# Designing a minibinder for YqjB, variant by variant

The target is YqjB, a putative L,D-transpeptidase from Bacillus subtilis. Its site combines strands and neighboring loops, with both nonpolar and charged side chains.

Target sequence: DPYVIVNKRTNELAVILDNKVEGVYSVATGKTDDLTPEGEFSVTVKAENPYYRKKNIEGGSPDNPLGARWIGFDAKGTDGRIYGIHGTNREESVGKFVSNGCIRMHNDEVVHLFQTIPVGTRVLITDDNRSFEEIAIEHKALIKKQDIPIE

Starting binder, 64 residues: QLSPAELTMKYAEEGLRELAKKGMAESDLREIYEHMQNPEGIPLTKKNVIEYLEYKLEQAKKRQ

Here is the predicted structure of the unmutated complex.
Amino acid sequence: DPYVIVNKRTNELAVILDNKVEGVYSVATGKTDDLTPEGEFSVTVKAENPYYRKKNIEGGSPDNPLGARWIGFDAKGTDGRIYGIHGTNREESVGKFVSNGCIRMHNDEVVHLFQTIPVGTRVLITDDNRSFEEIAIEHKALIKKQDIPIE
Amino acid sequence: QLSPAELTMKYAEEGLRELAKKGMAESDLREIYEHMQNPEGIPLTKKNVIEYLEYKLEQAKKRQ
């Protein structure tokens, strides 16, 4: 039932839940526009304290650049182990266009997101000048109040 | 002593055998295996692999 929207224009992530914009969080996205793929994807993999293979850094280490959680999605034909929403060991980088394509969040916020969204959650990554409410309505993740049947 | 990546593949191979016993199509099994072999993918715990494979099974059932 939750729906996630990442807007690269503002470097923000919104959670749509219970027919409202439940939360909005700052993120970091790719250094260049082409690095963070746009489209609608599914969360396929979730991992607590992910291992950072590139430098063999254990999950949970303060030196681990993936931070507290990994929420992987199936962008560009991948399986959720390549592209993801994750935490960070550099909290000051959140809000900036600095990643190699993944979406970074503050660690406490990604822990909350992880608890909120199950595997199968849809993730829209876009570059849009509209509000999250407007985007969510267009993608049918949010229904306008006047369109809700009254019993 | 297996590395985190080697453990991921061990768990994946075990889980794929179970999916095959449950009747998942060989083409779907092969696709999952190829994705799991990607050396750039994050390593997963056994729990994470099981959850991922259960999701893939549920998606395959919906395509039926």

The binder meets this site mainly through helix 2, helix 3 and the loop between them. Nothing here is measured in a lab: structures and outcomes alike are computed. Each variant is made from the incumbent, the best design so far, and its replacements carry forward only if it becomes the new incumbent.

## Variant 1

Q: In the binder's loop, Glu40 grazes target Arg53, Arg81 and Ile82, and Gly41's backbone hydrogen-bonds to Arg81. On helix 3, Tyr55 lies against target Thr44, Val119 and Gly120. In which direction do glutamate 40 to tyrosine, glycine 41 to glutamate and tyrosine 55 to methionine push predicted binding?

A: Sharply downward. No reliable pose emerges, and no single replacement can be blamed.

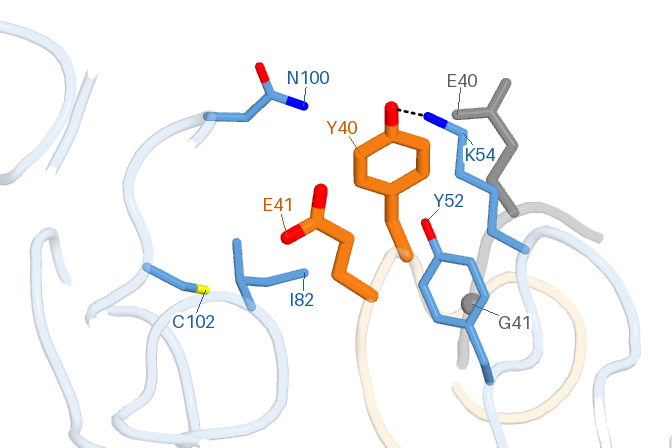
Glycine 41 to glutamate and glutamate 40 to tyrosine, old side chains gray and new orange, with target Tyr52, Lys54 and Ile82 in blue. Each close-up shows one of several predicted models, with close polar atoms joined by dashes; a bond that most other predictions lack is treated as absent in the text.

## Variant 2

Q: Binder loop residues Gly41 and Ile42 hydrogen-bond to target Arg81, Ile42 also touches Trp70, and binder Tyr55 covers the target's Val119 patch. With glycine 41 to glutamate, isoleucine 42 to tyrosine and tyrosine 55 to isoleucine, does the variant retain less predicted affinity than the incumbent?

A: Yes, far less. Its placement is uncertain, and the three effects cannot be separated.

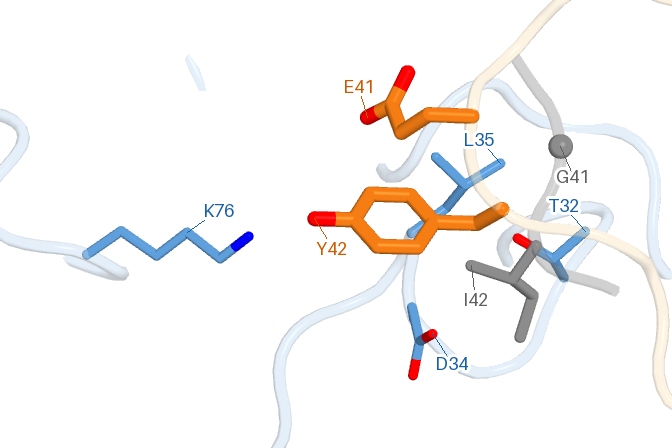
Isoleucine 42 to tyrosine and glycine 41 to glutamate, with target Thr32, Asp34, Leu35 and Lys76.

## Variant 3

Q: On helix 2, Met36's backbone hydrogen-bonds to target Arg81. What is your verdict on methionine 36 to phenylalanine: a help, a hindrance or neither for predicted binding?

A: A large hindrance. The binder finds no convincing position. A backbone bond needs no particular side chain, so the contacts leave this unexplained.

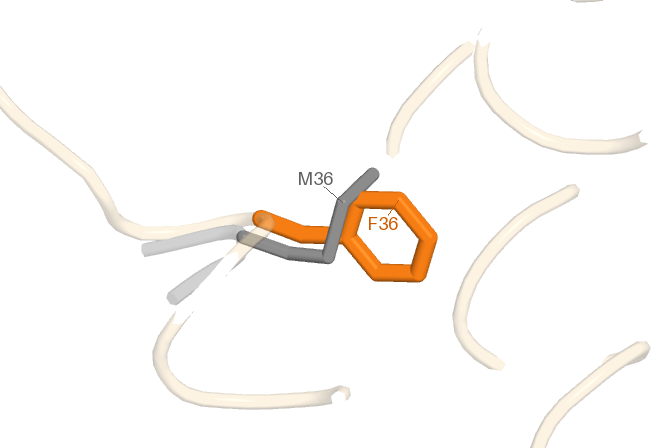
Methionine 36 to phenylalanine, with no target residue near enough to draw.

## Variant 4

Q: His35 on helix 2 touches target Asp79 and hydrogen-bonds to Arg81, while neighboring Glu34 and helix 3's Glu51 make no steady contact. Which way do glutamate 34 to lysine, histidine 35 to asparagine and glutamate 51 to glutamine push modelled binding?

A: Far downward, leaving no dependable pose. Losing the histidine ring may matter, but it is not tested alone.

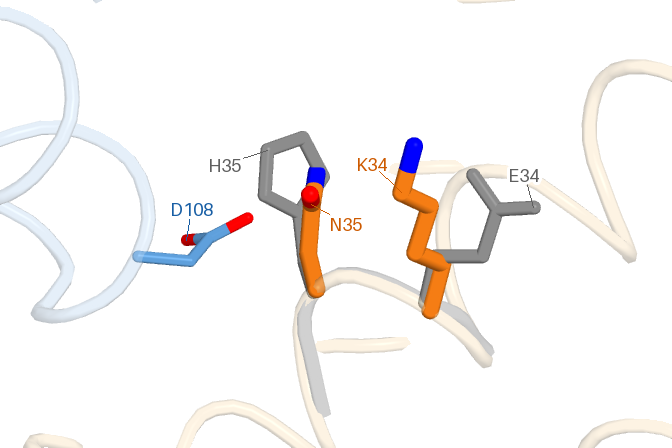
Histidine 35 to asparagine and glutamate 34 to lysine, with target Asp108.

## Variant 5

Q: The binder loop's Pro43 rests on target Tyr51 and Arg53. Does the proline 43 to serine variant retain less predicted affinity?

A: Yes, it retains less. Serine keeps both partners, and binder Glu40, Gly41 and Glu51 even gain contacts with target Lys54, Arg53 and Val119, respectively. Proline restricts backbone motion, so a looser loop may outweigh these gains.

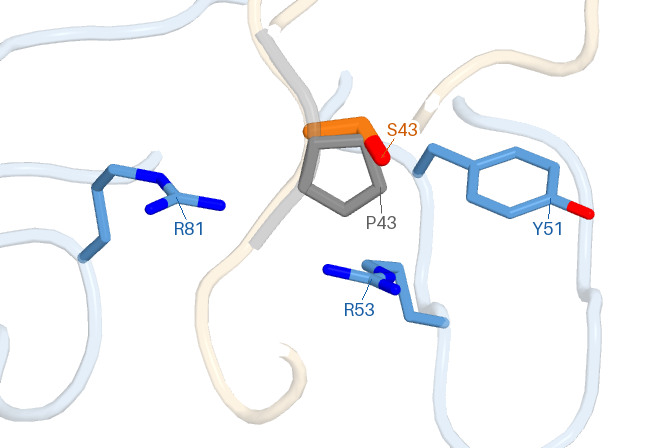
Proline 43 to serine, with target Tyr51, Arg53 and Arg81.

## Variant 6

Q: Helix 3's Tyr55 covers target Thr44, Val119 and Gly120. Is tyrosine 55 to asparagine a help, a hindrance or neither for computed binding?

A: A large hindrance. No trustworthy pose remains. A short polar amide probably cannot cover this patch as a broad aromatic ring does.

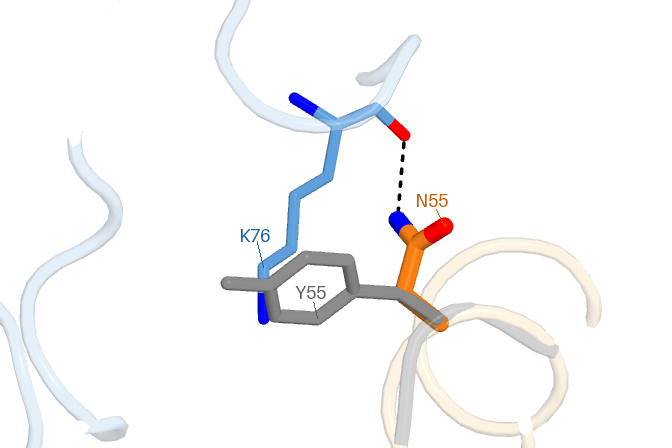
Tyrosine 55 to asparagine, with target Lys76.

## Variant 7

Q: Helix 2's Met36 hydrogen-bonds to target Arg81. On helix 3, Asn48 touches target Ala47 and bonds to Lys46's backbone, while Glu51 has no steady partner. Where do methionine 36 to phenylalanine, asparagine 48 to aspartate and glutamate 51 to glutamine push predicted binding?

A: Upward, and all three enter the new incumbent. Binder Phe36 leans on target Arg81, Asp48 keeps Ala47 without the Lys46 bond, and Gln51 reaches Val119. Phenylalanine alone does badly, so its effect apparently depends on one or both companions.

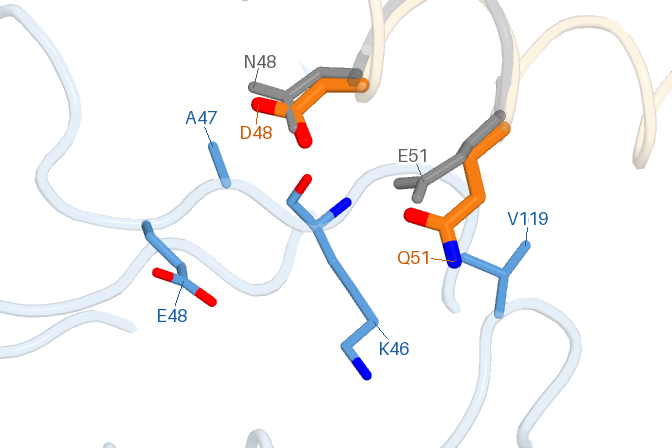
Asparagine 48 to aspartate and glutamate 51 to glutamine, with target Lys46, Ala47, Glu48 and Val119.

## Variant 8

Q: The binder loop's Pro43 still meets target Tyr51 and Arg53. Does proline 43 to serine leave less predicted affinity than this incumbent has?

A: Yes, less. Serine keeps Tyr51 but loses Arg53. A setback in both backgrounds suggests that proline's rigid ring suits this position.

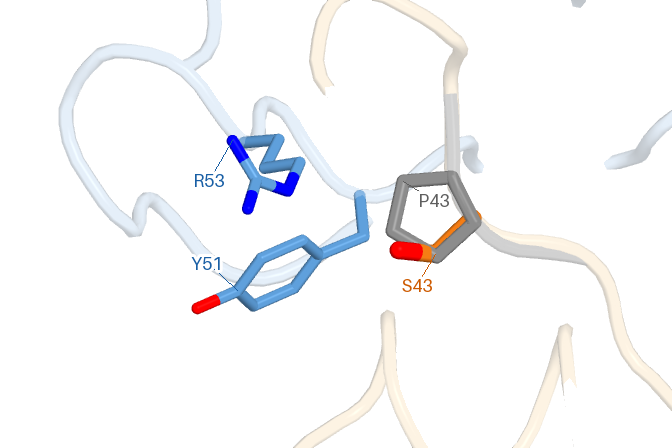
Proline 43 to serine, with target Tyr51 and Arg53.

## Variant 9

Q: The binder loop's Glu40 only brushes target Arg81 and Ile82. What is your verdict on glutamate 40 to leucine: help, hindrance or neither?

A: Neither, really: predicted binding is about the same, and the incumbent stays. Binder Leu40 and Asn38 now touch target Ile82. Leucine suits that nonpolar neighbor, but the contact seems to add little.

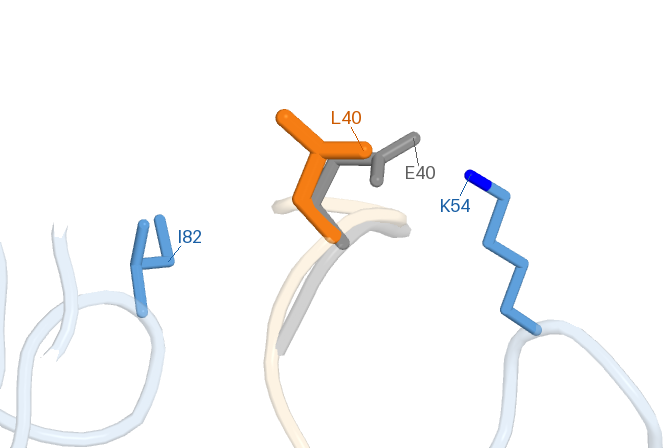
Glutamate 40 to leucine, with target Lys54 and Ile82.

## Variant 10

Q: The binder loop's Gly41 skims target Arg53, Arg81 and Ile82. In which direction does glycine 41 to tyrosine push expected binding?

A: Steeply downward, with no settled pose. The loop may need glycine's small size or unusual backbone angles, which also fits both variants carrying glutamate here.

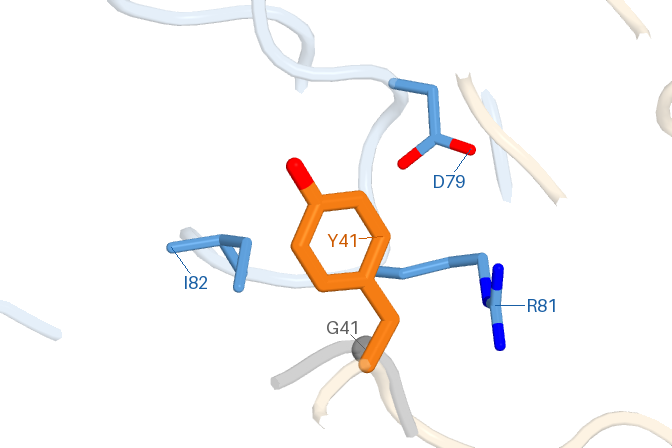
Glycine 41 to tyrosine, with target Asp79, Arg81 and Ile82.

## Variant 11

Q: Helix 2's His35 contacts target Thr78, Asp79 and Arg81. On helix 3, Ile50 has no steady partner, and Tyr52 touches target Thr44, Val45 and Asp79. Do histidine 35 to methionine, isoleucine 50 to lysine and tyrosine 52 to phenylalanine leave less predicted affinity?

A: Yes, far less. Binder Phe52 keeps its partners and Lys50 gains none, but Met35 loses target Thr78. Binder Pro43, Leu44 and Tyr55 also lose target Arg53, Val45 and Thr44, respectively. Such scattered losses suggest a shifted fit, though no replacement is isolated.

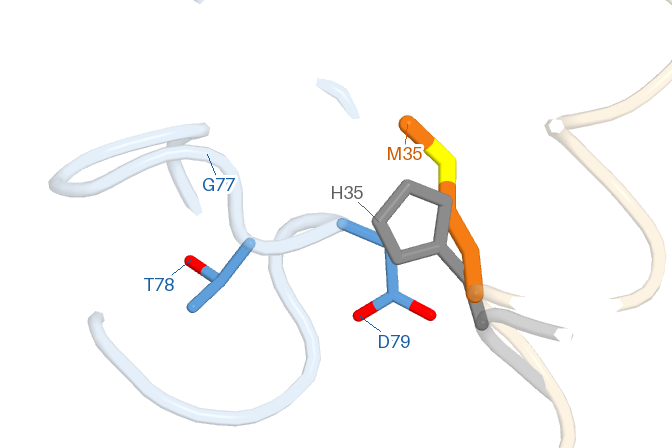
Histidine 35 to methionine, with target Gly77, Thr78 and Asp79.

## Variant 12

Q: Helix 2's Gln37 makes no lasting target contact. Does glutamine 37 to leucine help predicted binding, hinder it or neither?

A: It hinders greatly, and the pose becomes uncertain. The contacts do not explain why.

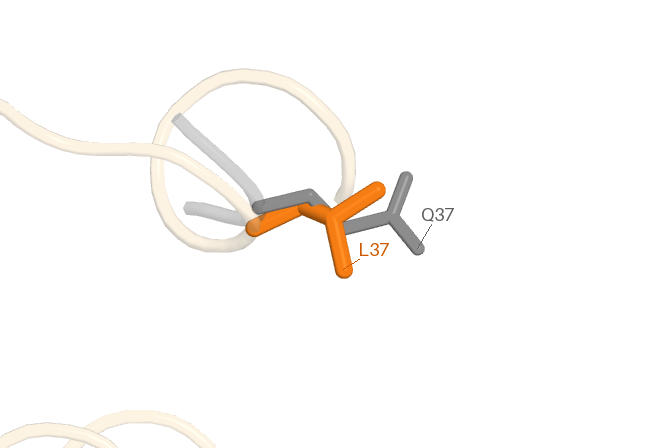
Glutamine 37 to leucine, with no target residue close enough to show.

## Variant 13

Q: The binder loop's Ile42 nestles against target Trp70 and Arg81 and pairs backbone to backbone with Arg81. Which way does isoleucine 42 to tyrosine push modelled binding?

A: Far downward. No credible pose results. The larger ring probably crowds this spot and disturbs the backbone pairing.

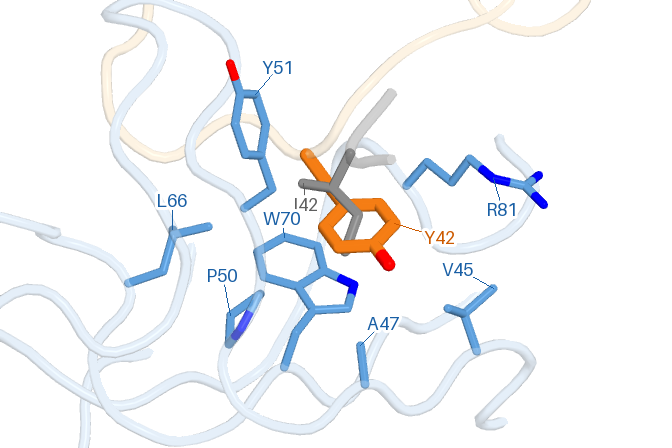
Isoleucine 42 to tyrosine, with target Tyr51, Leu66, Trp70 and Arg81.

## Variant 14

Q: Helix 2's Phe36 lies against target Arg81. Does the phenylalanine 36 to glutamine variant retain less predicted affinity?

A: Yes, far less, and it cannot be placed reliably. Aromatic rings pair well with arginine, and glutamine may be too polar for a position that accepts methionine or, in the right company, phenylalanine.

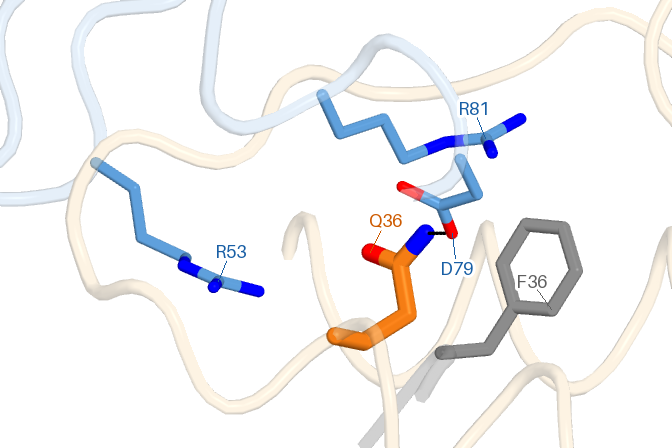
Phenylalanine 36 to glutamine, with target Arg53, Asp79 and Arg81.

## Variant 15

Q: Helix 3's Asp48 touches target Ala47. Is aspartate 48 to glutamate a help, a hindrance or neither for predicted binding?

A: A slight help, making this the incumbent. Binder Glu48 keeps Ala47 and hydrogen-bonds to the backbone of target Glu48, presumably because the extra carbon extends its reach.

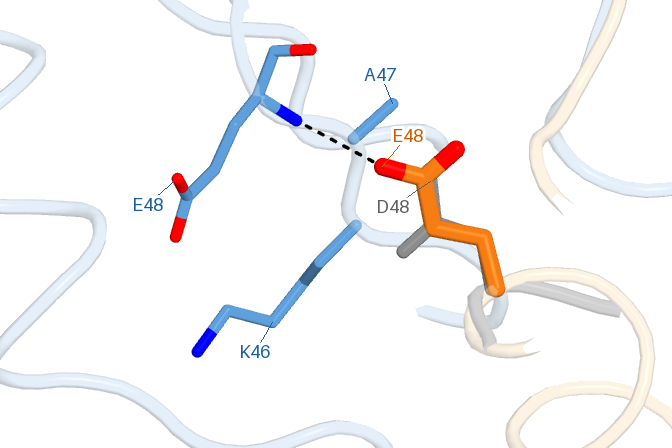
Aspartate 48 to glutamate, with target Lys46, Ala47 and Glu48.

## Variant 16

Q: Helix 3's Glu48 contacts target Ala47 and the adjacent backbone. In which direction does glutamate 48 to methionine push computed binding?

A: Sharply downward. Methionine only grazes target Val45, Lys46 and Ala47. Binder His35 trades target Thr78 for a bond to Gly77, and binder Tyr52 loses target Val45. This strand seems to prefer a polar partner, such as asparagine, aspartate or glutamate.

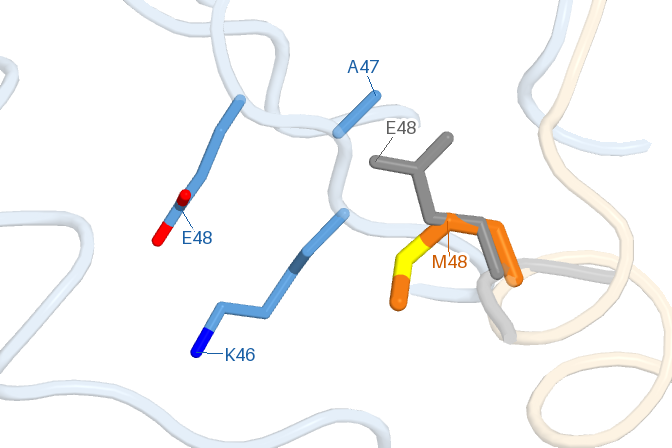
Glutamate 48 to methionine, with target Lys46, Ala47 and Glu48.

## Variant 17

Q: The binder loop's Thr45 has no steady target partner. Does the threonine 45 to valine variant retain less predicted affinity?

A: No, it holds more and becomes the incumbent. Valine has no steady partner either, so the contacts offer no explanation. Exchanging a hydroxyl for a methyl may affect the binder's own shape.

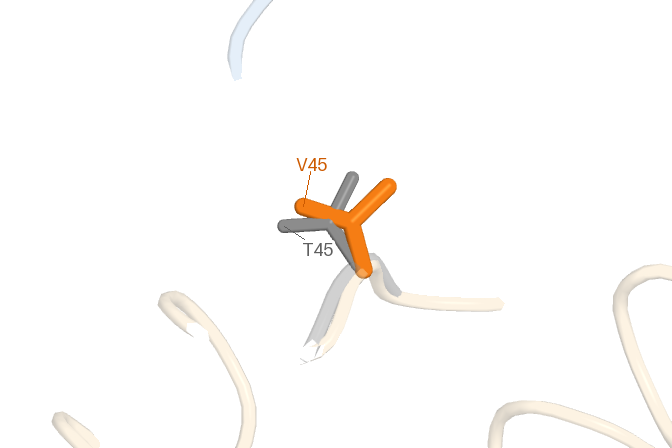
Threonine 45 to valine, with no target residue near enough to draw.

## Variant 18

Q: Helix 1's Pro4 touches target Tyr51. In the binder's loop, Pro39's backbone bonds to target Arg53, and Ile42 engages target Trp70 and Arg81. What is your verdict on proline 4 to valine, proline 39 to aspartate and isoleucine 42 to glutamate?

A: A large hindrance to predicted binding, with no clear pose. Burying a charge beside Trp70 or losing proline rigidity could be costly, but neither is isolated.

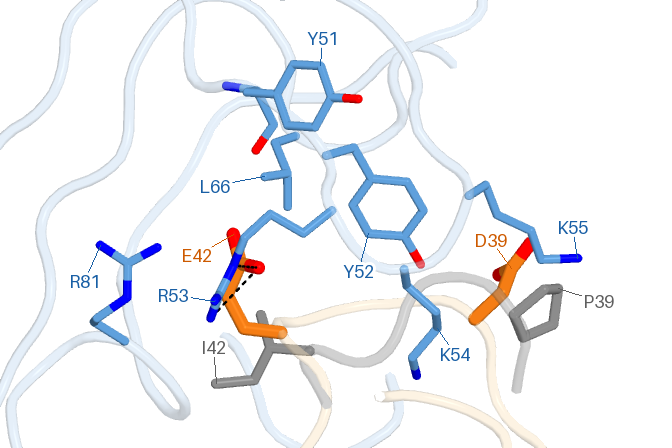
Isoleucine 42 to glutamate and proline 39 to aspartate, with target Tyr51, Arg53, Leu66 and Arg81.

## Variant 19

Q: Helix 3's Glu48 touches target Ala47 and bonds to target Glu48's backbone. Where does glutamate 48 to aspartate push predicted binding?

A: Nowhere much, and the incumbent stays. Aspartate keeps Ala47 but drops the bond, and binder Gly41 loses its bond to target Arg53. Binder Ala5 now touches Arg53, while binder Tyr52 and Lys56 gain a hydrogen bond and a salt bridge, respectively, with target Asp79. These gains may compensate, or glutamate's extra bond may be worth little.

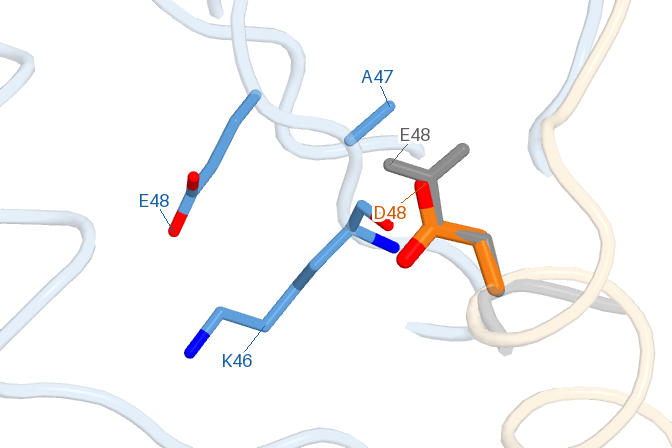
Glutamate 48 to aspartate, with target Lys46, Ala47 and Glu48.

## What this target wants

The best design is variant 17, predicted to bind far better than the start. It carries methionine 36 to phenylalanine, threonine 45 to valine, asparagine 48 to glutamate and glutamate 51 to glutamine.

Final sequence: QLSPAELTMKYAEEGLRELAKKGMAESDLREIYEHFQNPEGIPLVKKEVIQYLEYKLEQAKKRQ

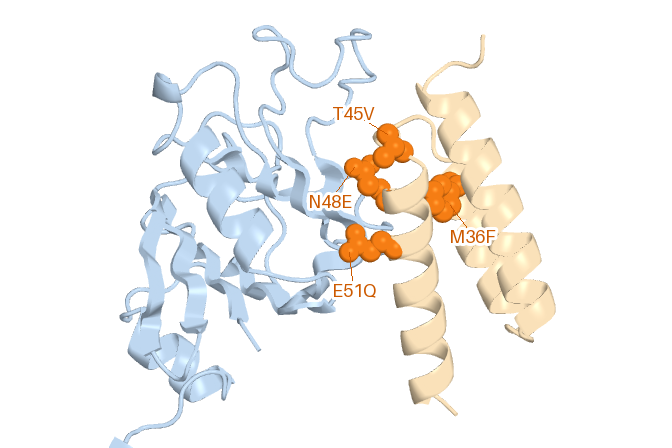
The final complex, target pale blue and binder pale orange, with side chains that differ from the start as orange spheres.

The predictions favor a binder loop with tiny Gly41, branched nonpolar Ile42 against target Trp70 and Arg81, and rigid Pro43 against target Tyr51 and Arg53. Binder His35 and Leu44 also contact Arg81, as does Phe36, which is favored alongside an acidic residue 48 and Gln51 but not alone.

On helix 3, they favor aromatic Tyr55 over the target's Val119 patch, with Tyr52 beside it, and a polar residue 48, where glutamate has at most a slight edge over aspartate. Valine is preferred to threonine at binder position 45, and position 40 accepts glutamate or leucine.

The predictions argue against bulky rings at binder positions 41 and 42, serine at 43, polar amides at 36 and 55, methionine at 48, and leucine at 37, even though that position makes no steady target contact.